# Mutating an antibody Fv against a bacterial anti-anti-sigma factor

The starting design is an antibody Fv set against a largely helical face of a bacterial anti-anti-sigma factor. All structures and binding effects here are computed, and none has been tested experimentally.

Target: MSEVFKVTSRQAGKFIVIAVEGYINNLAGEKVLDEFNRRTAEGYRHFVLNLEKTQLVNSIGVSILIEMIEKTQEFNGSLAFCSLLPIIAKTFKIMGLTQYARVYETEAEAIAG

Starting design: VH: QVQLKESGPGLVAPSQSLSITCTVSGFSLTDHSVHWVRQPPGKGLEWLGVIWSSGRTNYNSALMSRLSINRDNSKSQVFLKLNSLQTDDTAIYYCARRGGRKGLAFYYWGQGTLVTVSA VL: DIQMTQSPASLSASVGETVTITCRASENIGILLAWYQHKQGKSPQLLVYNAFNLAEGVPSRFSGSGSGTQFSLKINSLQPEDFGSYYCQHRSKNSTTFGGGTKLEIK

Here is the predicted structure of the unmutated complex.
């Protein structure tokens, strides 16, 4: 099994877009959190997670995403998701993430809002 | 090591104001919110409010006209103030903090301080 | 605001029995529910978070289940130290709500 996991980020106006590829489990989720924390240390407060290439998320991965959402509440920022595969969107709804974070169809919509 | 400790007046007269201090250690108030919870004798837990790491606050809507939460980050202290006390404000008062990977749950609690409101 | 309705309000059981406490949310909260134990003279203790994750140090006889609007805390093989009060809790974006509590008395 080739587990290709990749996290990158870039600035888009006031937003940092974090692009995540692969399977968000505990190990991968920690790397996403590390990138988020690095950008918050640089002073950014508004985030979009582009999950276009995220194929799977487990419950531990979701718990880490919930922590990221909580951190944005702490500093009065924002975090949104975009481009979710149907299975990811269903998982987020079942687990309650959609109560706390907006989900957009496209990245362009997420950074426009 | 994360710790929270409440200190309060013990006994307060009705119509006066209550002030309780939560002293924290092992973390910075600019990194983590602190919540307040109380339990009246023989009753359940009641959330009172939060001060977020940004300094923004939210309050229980039933108490928000009488309640304020402030902090002094350099002293690692959070202050709860409740005005116009009534006898049913008698309770054990706690401060609490979220535990990171514990979802939105309060993992860290102070030991509590009893405040009695009595003439 | 989301309301949490907890039942039963009180419960008596013998050591060794299995008990279940329930919590109903007024709207869908996903899995974002916690359970606490609160013994007289002690601080509240987190038992379960995210509906089914056992907090560190909590005995495995405790378990949580449910999602959406219906949640349960189950205590298998009840021990004398399990008496006390139990609360469910949900935190929304701007507030926190506890259930009304369940007092567990050991017969």

Numbering is sequential along each chain, not by an antibody scheme. Heavy-chain Ser33, Ser53 and Ser54 hydrogen-bond to target Glu74, with Trp52 alongside. Heavy-chain Arg98 and light-chain Arg91 pair with target Glu70, and heavy-chain Arg101 with target Glu30 and Glu67. Light-chain Ile31 and Leu32 rest against target Met95, Gly96 and Tyr100.

Each mutant is built on the template, the best design so far, and compared with it.

## 1. Heavy-chain Arg56Ser and light-chain Gly30Val

Problem: If these were the only differences from the template, would predicted binding stay the same?

Solution: No, it would decrease. In CDR-H2, serine loses arginine's hydrogen bond to the target Gln73 backbone. In CDR-L1, valine only grazes target Gly96. The pose shifts, and neither mutation can be blamed alone.

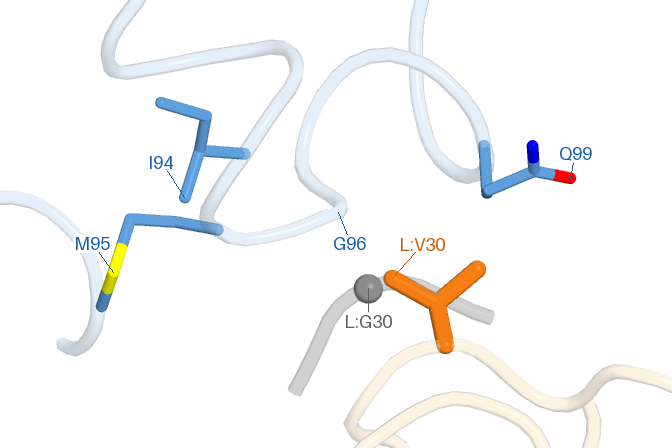
Light-chain Gly30Val near target Met95 and Gly96, with the old side chain gray, the new orange and target residues blue. In every panel, a dashed line is a polar contact in that particular model; the discussion ignores those that don't recur across predictions.

## 2. Heavy-chain Trp52Lys

Problem: Does the modelled mutant attach better?

Solution: No, less well. The CDR-H2 tryptophan lies against target Gln73 and Glu74, whereas lysine finds no lasting contact. Heavy-chain Ser53 and Ser54 also lose backbone bonds to Glu74, suggesting that the broad ring supports the loop.

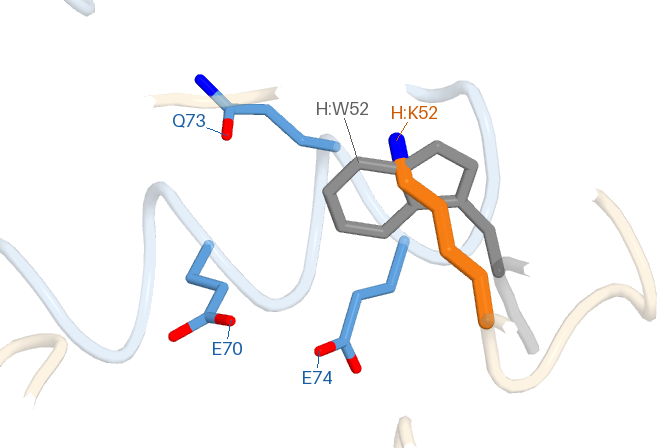
Heavy-chain Trp52Lys beside target Glu70, Gln73 and Glu74.

## 3. Heavy-chain Ser33Phe

Problem: How does this mutation affect the computed bound state?

Solution: It is destabilised. In CDR-H1, phenylalanine trades serine's hydrogen bonds to target Glu74 for packing against Glu70, Gln73 and Glu74, and heavy-chain Trp52 loses its hold. A nonpolar ring seems a poor partner for this carboxylate.

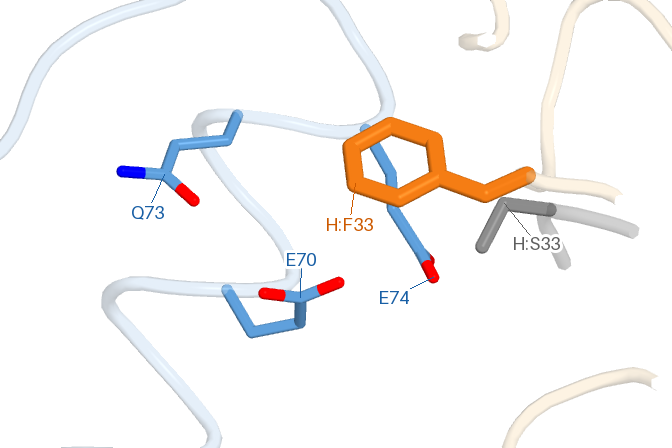
Heavy-chain Ser33Phe beside target Glu70, Gln73 and Glu74.

## 4. Heavy-chain Ser54Asn and light-chain Gly30Ser

Problem: Is this mutant expected to keep, gain or lose binding?

Solution: It is likely to lose binding. Heavy-chain Asn54 gives up serine's hydrogen bonds to the target Glu74 backbone and its contact with Phe75. Light-chain Ser30 gains a bond to the target Met95 backbone. The loss may outweigh the gain, though neither mutation is tested alone.

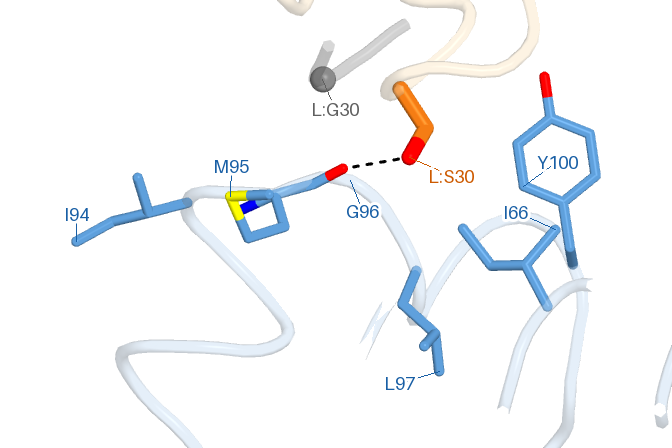
Light-chain Gly30Ser near target Ile94, Met95 and Gly96.

## 5. Heavy-chain Ser33Val

Problem: Is this mutant predicted to improve on the template?

Solution: No, it is a large step backward. Valine touches target Glu74 without hydrogen-bonding to it, and heavy-chain Ser54 loses its backbone bond there too. Since even a small nonpolar residue fails, the hydroxyl probably matters.

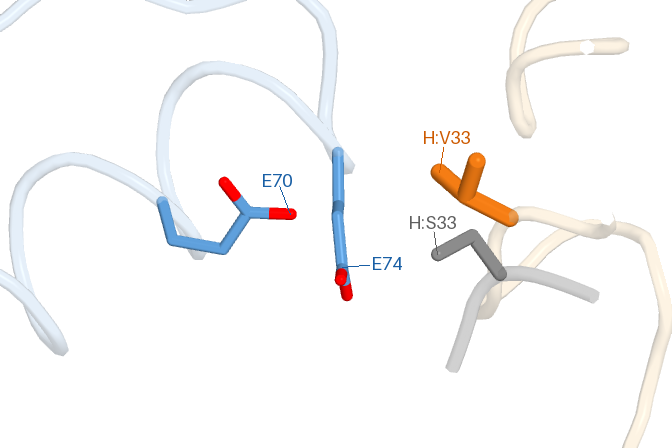
Heavy-chain Ser33Val beside target Glu70 and Glu74.

## 6. Light-chain Ser92Thr

Problem: With only this difference, would predicted binding stay the same?

Solution: Yes, roughly. Both residues merely brush target Tyr100 from CDR-L3, so the extra methyl probably has little to do. New hydrogen bonds elsewhere bring no clear benefit, and the template is unchanged.

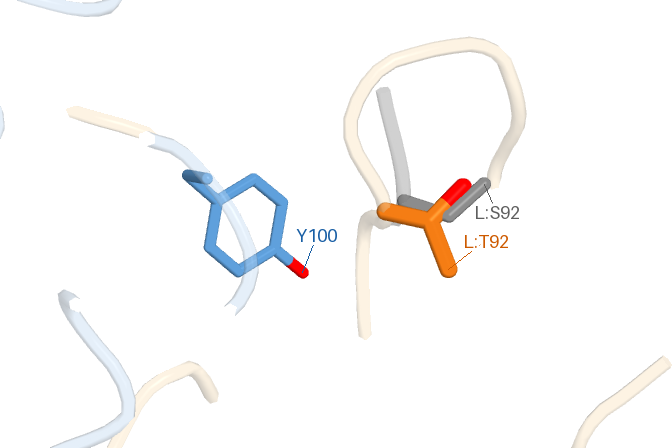
Light-chain Ser92Thr near target Tyr100.

## 7. Light-chain Leu32Phe

Problem: Does the modelled mutant attach better?

Solution: Yes, it does. Leucine in CDR-L1 meets target Gly96 and Tyr100. Phenylalanine keeps both and also reaches Ile66, Met95 and Leu97, apparently filling this hydrophobic patch more completely. The mutant becomes the template.

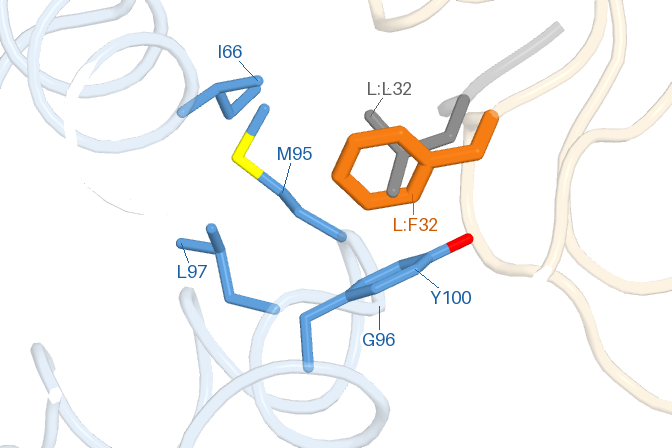
Light-chain Leu32Phe among target Ile66, Met95, Gly96, Leu97 and Tyr100.

## 8. Heavy-chain Arg56Ser

Problem: What does this mutation alone do to the computed bound state?

Solution: It destabilises it. In the current template, arginine hydrogen-bonds to target Asn76 and the Gln73 backbone. Serine, probably too short, only skims Asn76, and heavy-chain Ser53 loses a bond to target Glu74.

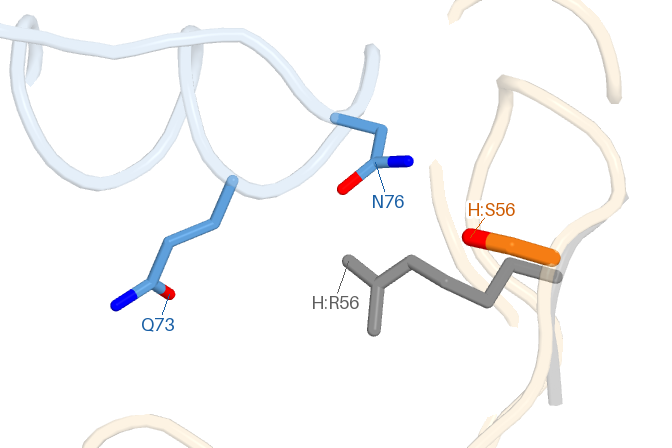
Heavy-chain Arg56Ser near target Gln73 and Asn76.

## 9. Heavy-chain Ser33Pro and light-chain Lys93Leu

Problem: Should we expect binding to hold, rise or fall?

Solution: It is likely to fall. Proline has neither a hydroxyl nor a backbone NH, and the bonds from heavy-chain position 33 to target Glu74 vanish. Light-chain Leu93 adds packing against target Glu70 and Tyr100. The earlier Ser33 mutants make proline the likelier cause.

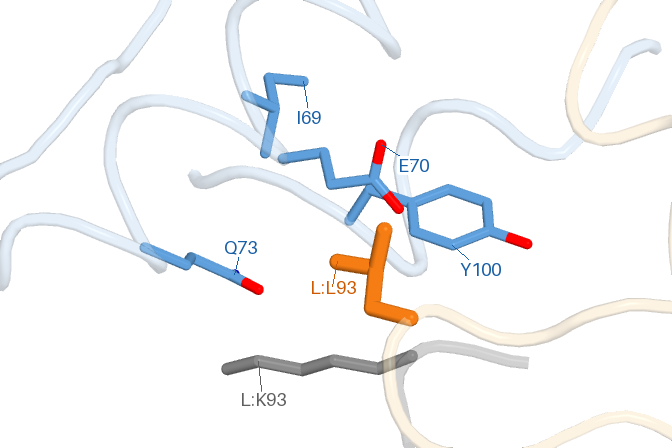
Light-chain Lys93Leu near target Glu70, Gln73 and Tyr100, with the old binder laid onto the new pose.

## 10. Heavy-chain Asp31Tyr and Arg56Glu

Problem: Is this pair a predicted improvement?

Solution: No, it is a step backward. Heavy-chain Tyr31 hardly meets target Glu74, like the aspartate before it. Heavy-chain Glu56 loses arginine's bonds to target Gln73 and Asn76. This echoes Arg56Ser, although tyrosine's share is unknown.

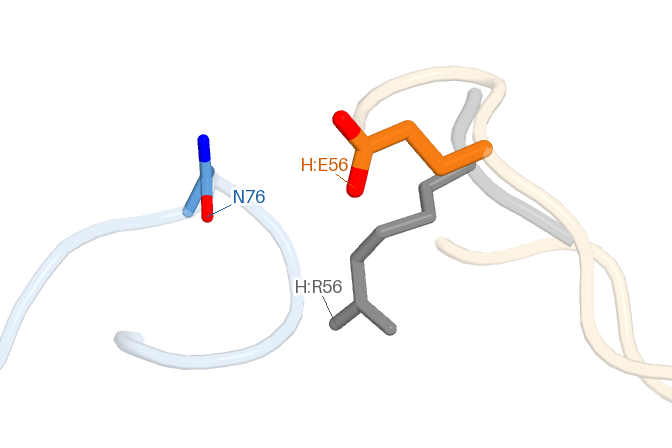
Heavy-chain Arg56Glu near target Asn76, with the old binder laid onto the new pose.

## 11. Heavy-chain Gly103Asp

Problem: Would this single difference leave predicted binding unchanged?

Solution: No, it would drop sharply. Neither residue makes a stable target contact, but neighbouring heavy-chain Leu104 comes away from target Tyr100. CDR-H3 may need glycine's flexibility, or the acidic target surface may repel aspartate.

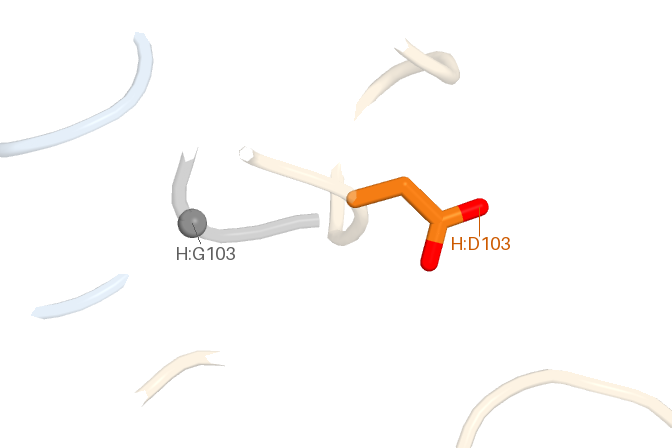
Heavy-chain Gly103Asp, with the old binder laid onto the new pose and no target residue close enough to draw.

## 12. Heavy-chain Ser53His

Problem: Does the modelled mutant attach better?

Solution: No, far less well. Serine sits against target Glu74, bonding through both backbone and hydroxyl. With histidine, no reliable pose emerges, so its contacts cannot be read. The ring may be too large for this CDR-H2 position.

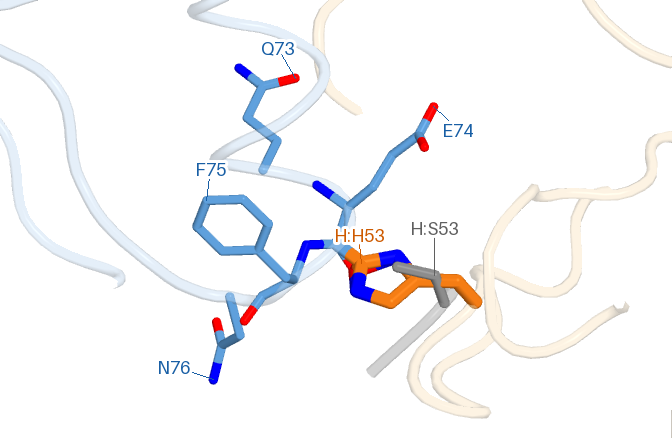
Heavy-chain Ser53His near target Gln73, Glu74, Phe75 and Asn76.

## 13. Light-chain Ile29Asp and Gly30Pro

Problem: How does the computed bound state respond?

Solution: It is strongly destabilised. Both positions touch the target only lightly, before and after, yet light-chain Phe32 loses contact with target Gly96. A new charge, a rigid proline or both may distort CDR-L1.

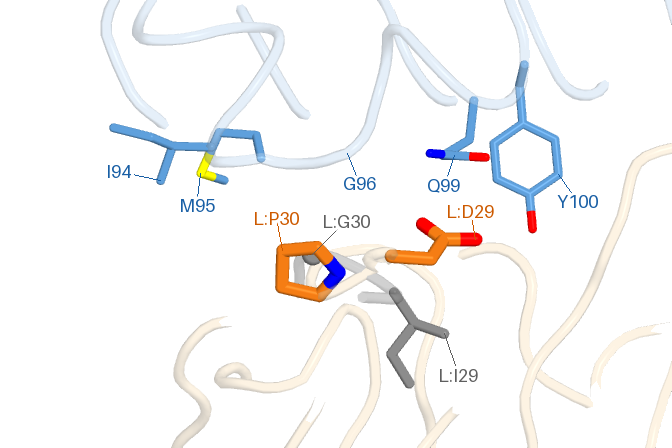
Light-chain Ile29Asp and Gly30Pro near target Met95, Gly96 and Gln99.

## 14. Heavy-chain Lys102Leu

Problem: Is this mutant expected to keep, gain or lose binding?

Solution: It is likely to gain binding. Neither side chain holds a target contact from this CDR-H3 position, and heavy-chain Arg56 stops packing against target Asn76, so the contacts do not explain the gain. The mutant becomes the template.

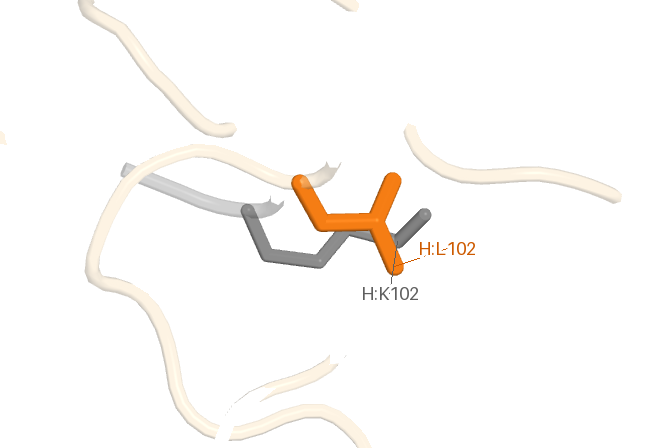
Heavy-chain Lys102Leu, with no target residue close enough to draw.

## 15. Heavy-chain Ser53Gly and Gly100Glu

Problem: Is this mutant predicted to improve on the template?

Solution: Yes, it is an improvement. Heavy-chain Gly53 retains a backbone bond to target Glu74 despite losing the hydroxyl. Heavy-chain Glu100, like glycine, only grazes target Glu67, but nearby Arg98 and Arg101 gain contacts with that glutamate. CDR-H3 may be better seated, though the credit cannot be divided. Both mutations enter the template.

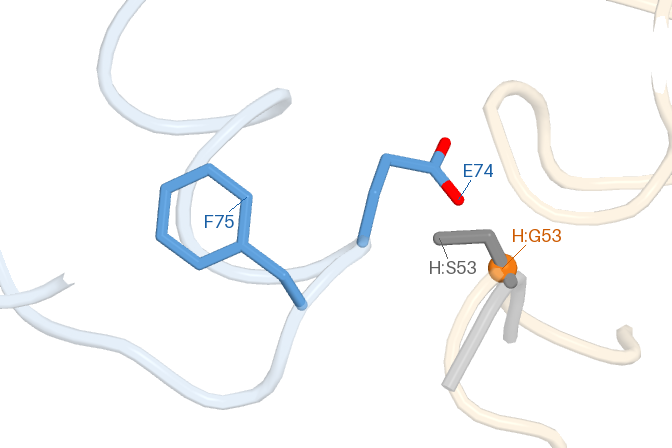
Heavy-chain Ser53Gly beside target Glu74 and Phe75.

## 16. Light-chain Arg91Tyr

Problem: If this were the only difference, would predicted binding stay the same?

Solution: No, it would decrease greatly. Tyrosine keeps the backbone bond from CDR-L3 to target Tyr100 but cannot form arginine's salt bridge with Glu70. That charge pair appears important.

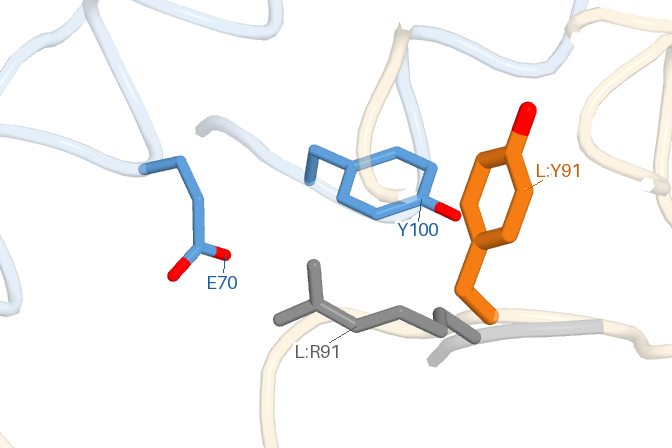
Light-chain Arg91Tyr beside target Glu70 and Tyr100.

## What this target wants

The best design is mutant 15, carrying light-chain Leu32Phe and heavy-chain Ser53Gly, Gly100Glu and Lys102Leu. It is predicted to bind far better than the start, with a confidently modelled interface.

Final design: VH: QVQLKESGPGLVAPSQSLSITCTVSGFSLTDHSVHWVRQPPGKGLEWLGVIWGSGRTNYNSALMSRLSINRDNSKSQVFLKLNSLQTDDTAIYYCARRGERLGLAFYYWGQGTLVTVSA VL: DIQMTQSPASLSASVGETVTITCRASENIGIFLAWYQHKQGKSPQLLVYNAFNLAEGVPSRFSGSGSGTQFSLKINSLQPEDFGSYYCQHRSKNSTTFGGGTKLEIK

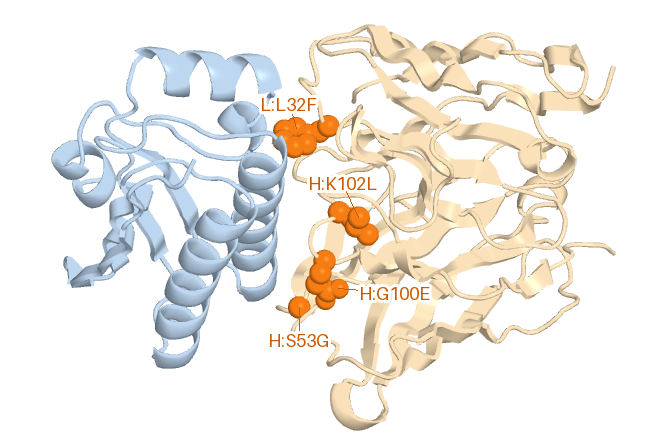
The final complex, with the target pale blue, the binder pale orange and side chains that differ from the start as orange spheres.

Around target Glu74, the predictions favor a small hydrogen-bonding residue at heavy-chain 33, a broad ring at 52, glycine or serine at 53, and probably serine at 54. At heavy-chain 56, they favor arginine, which reaches target Asn76.

The target's other interface glutamates suit positive partners: light-chain Arg91 for Glu70, and heavy-chain Arg98 and Arg101, both unmutated here, for Glu67 and, through Arg101, Glu30. The hydrophobic patch around target Ile66, Leu97 and Tyr100 favors phenylalanine at light-chain 32, with heavy-chain Leu104 alongside. Leucine is preferred to lysine at heavy-chain 102, for reasons that remain unclear.

The predictions argue against nonpolar residues at heavy-chain 33, bulk at 53, aspartate at 103, and removing the charge at light-chain 91. They also disfavor aspartate and proline together at light-chain 29 and 30, a reminder that positions with little target contact can still matter.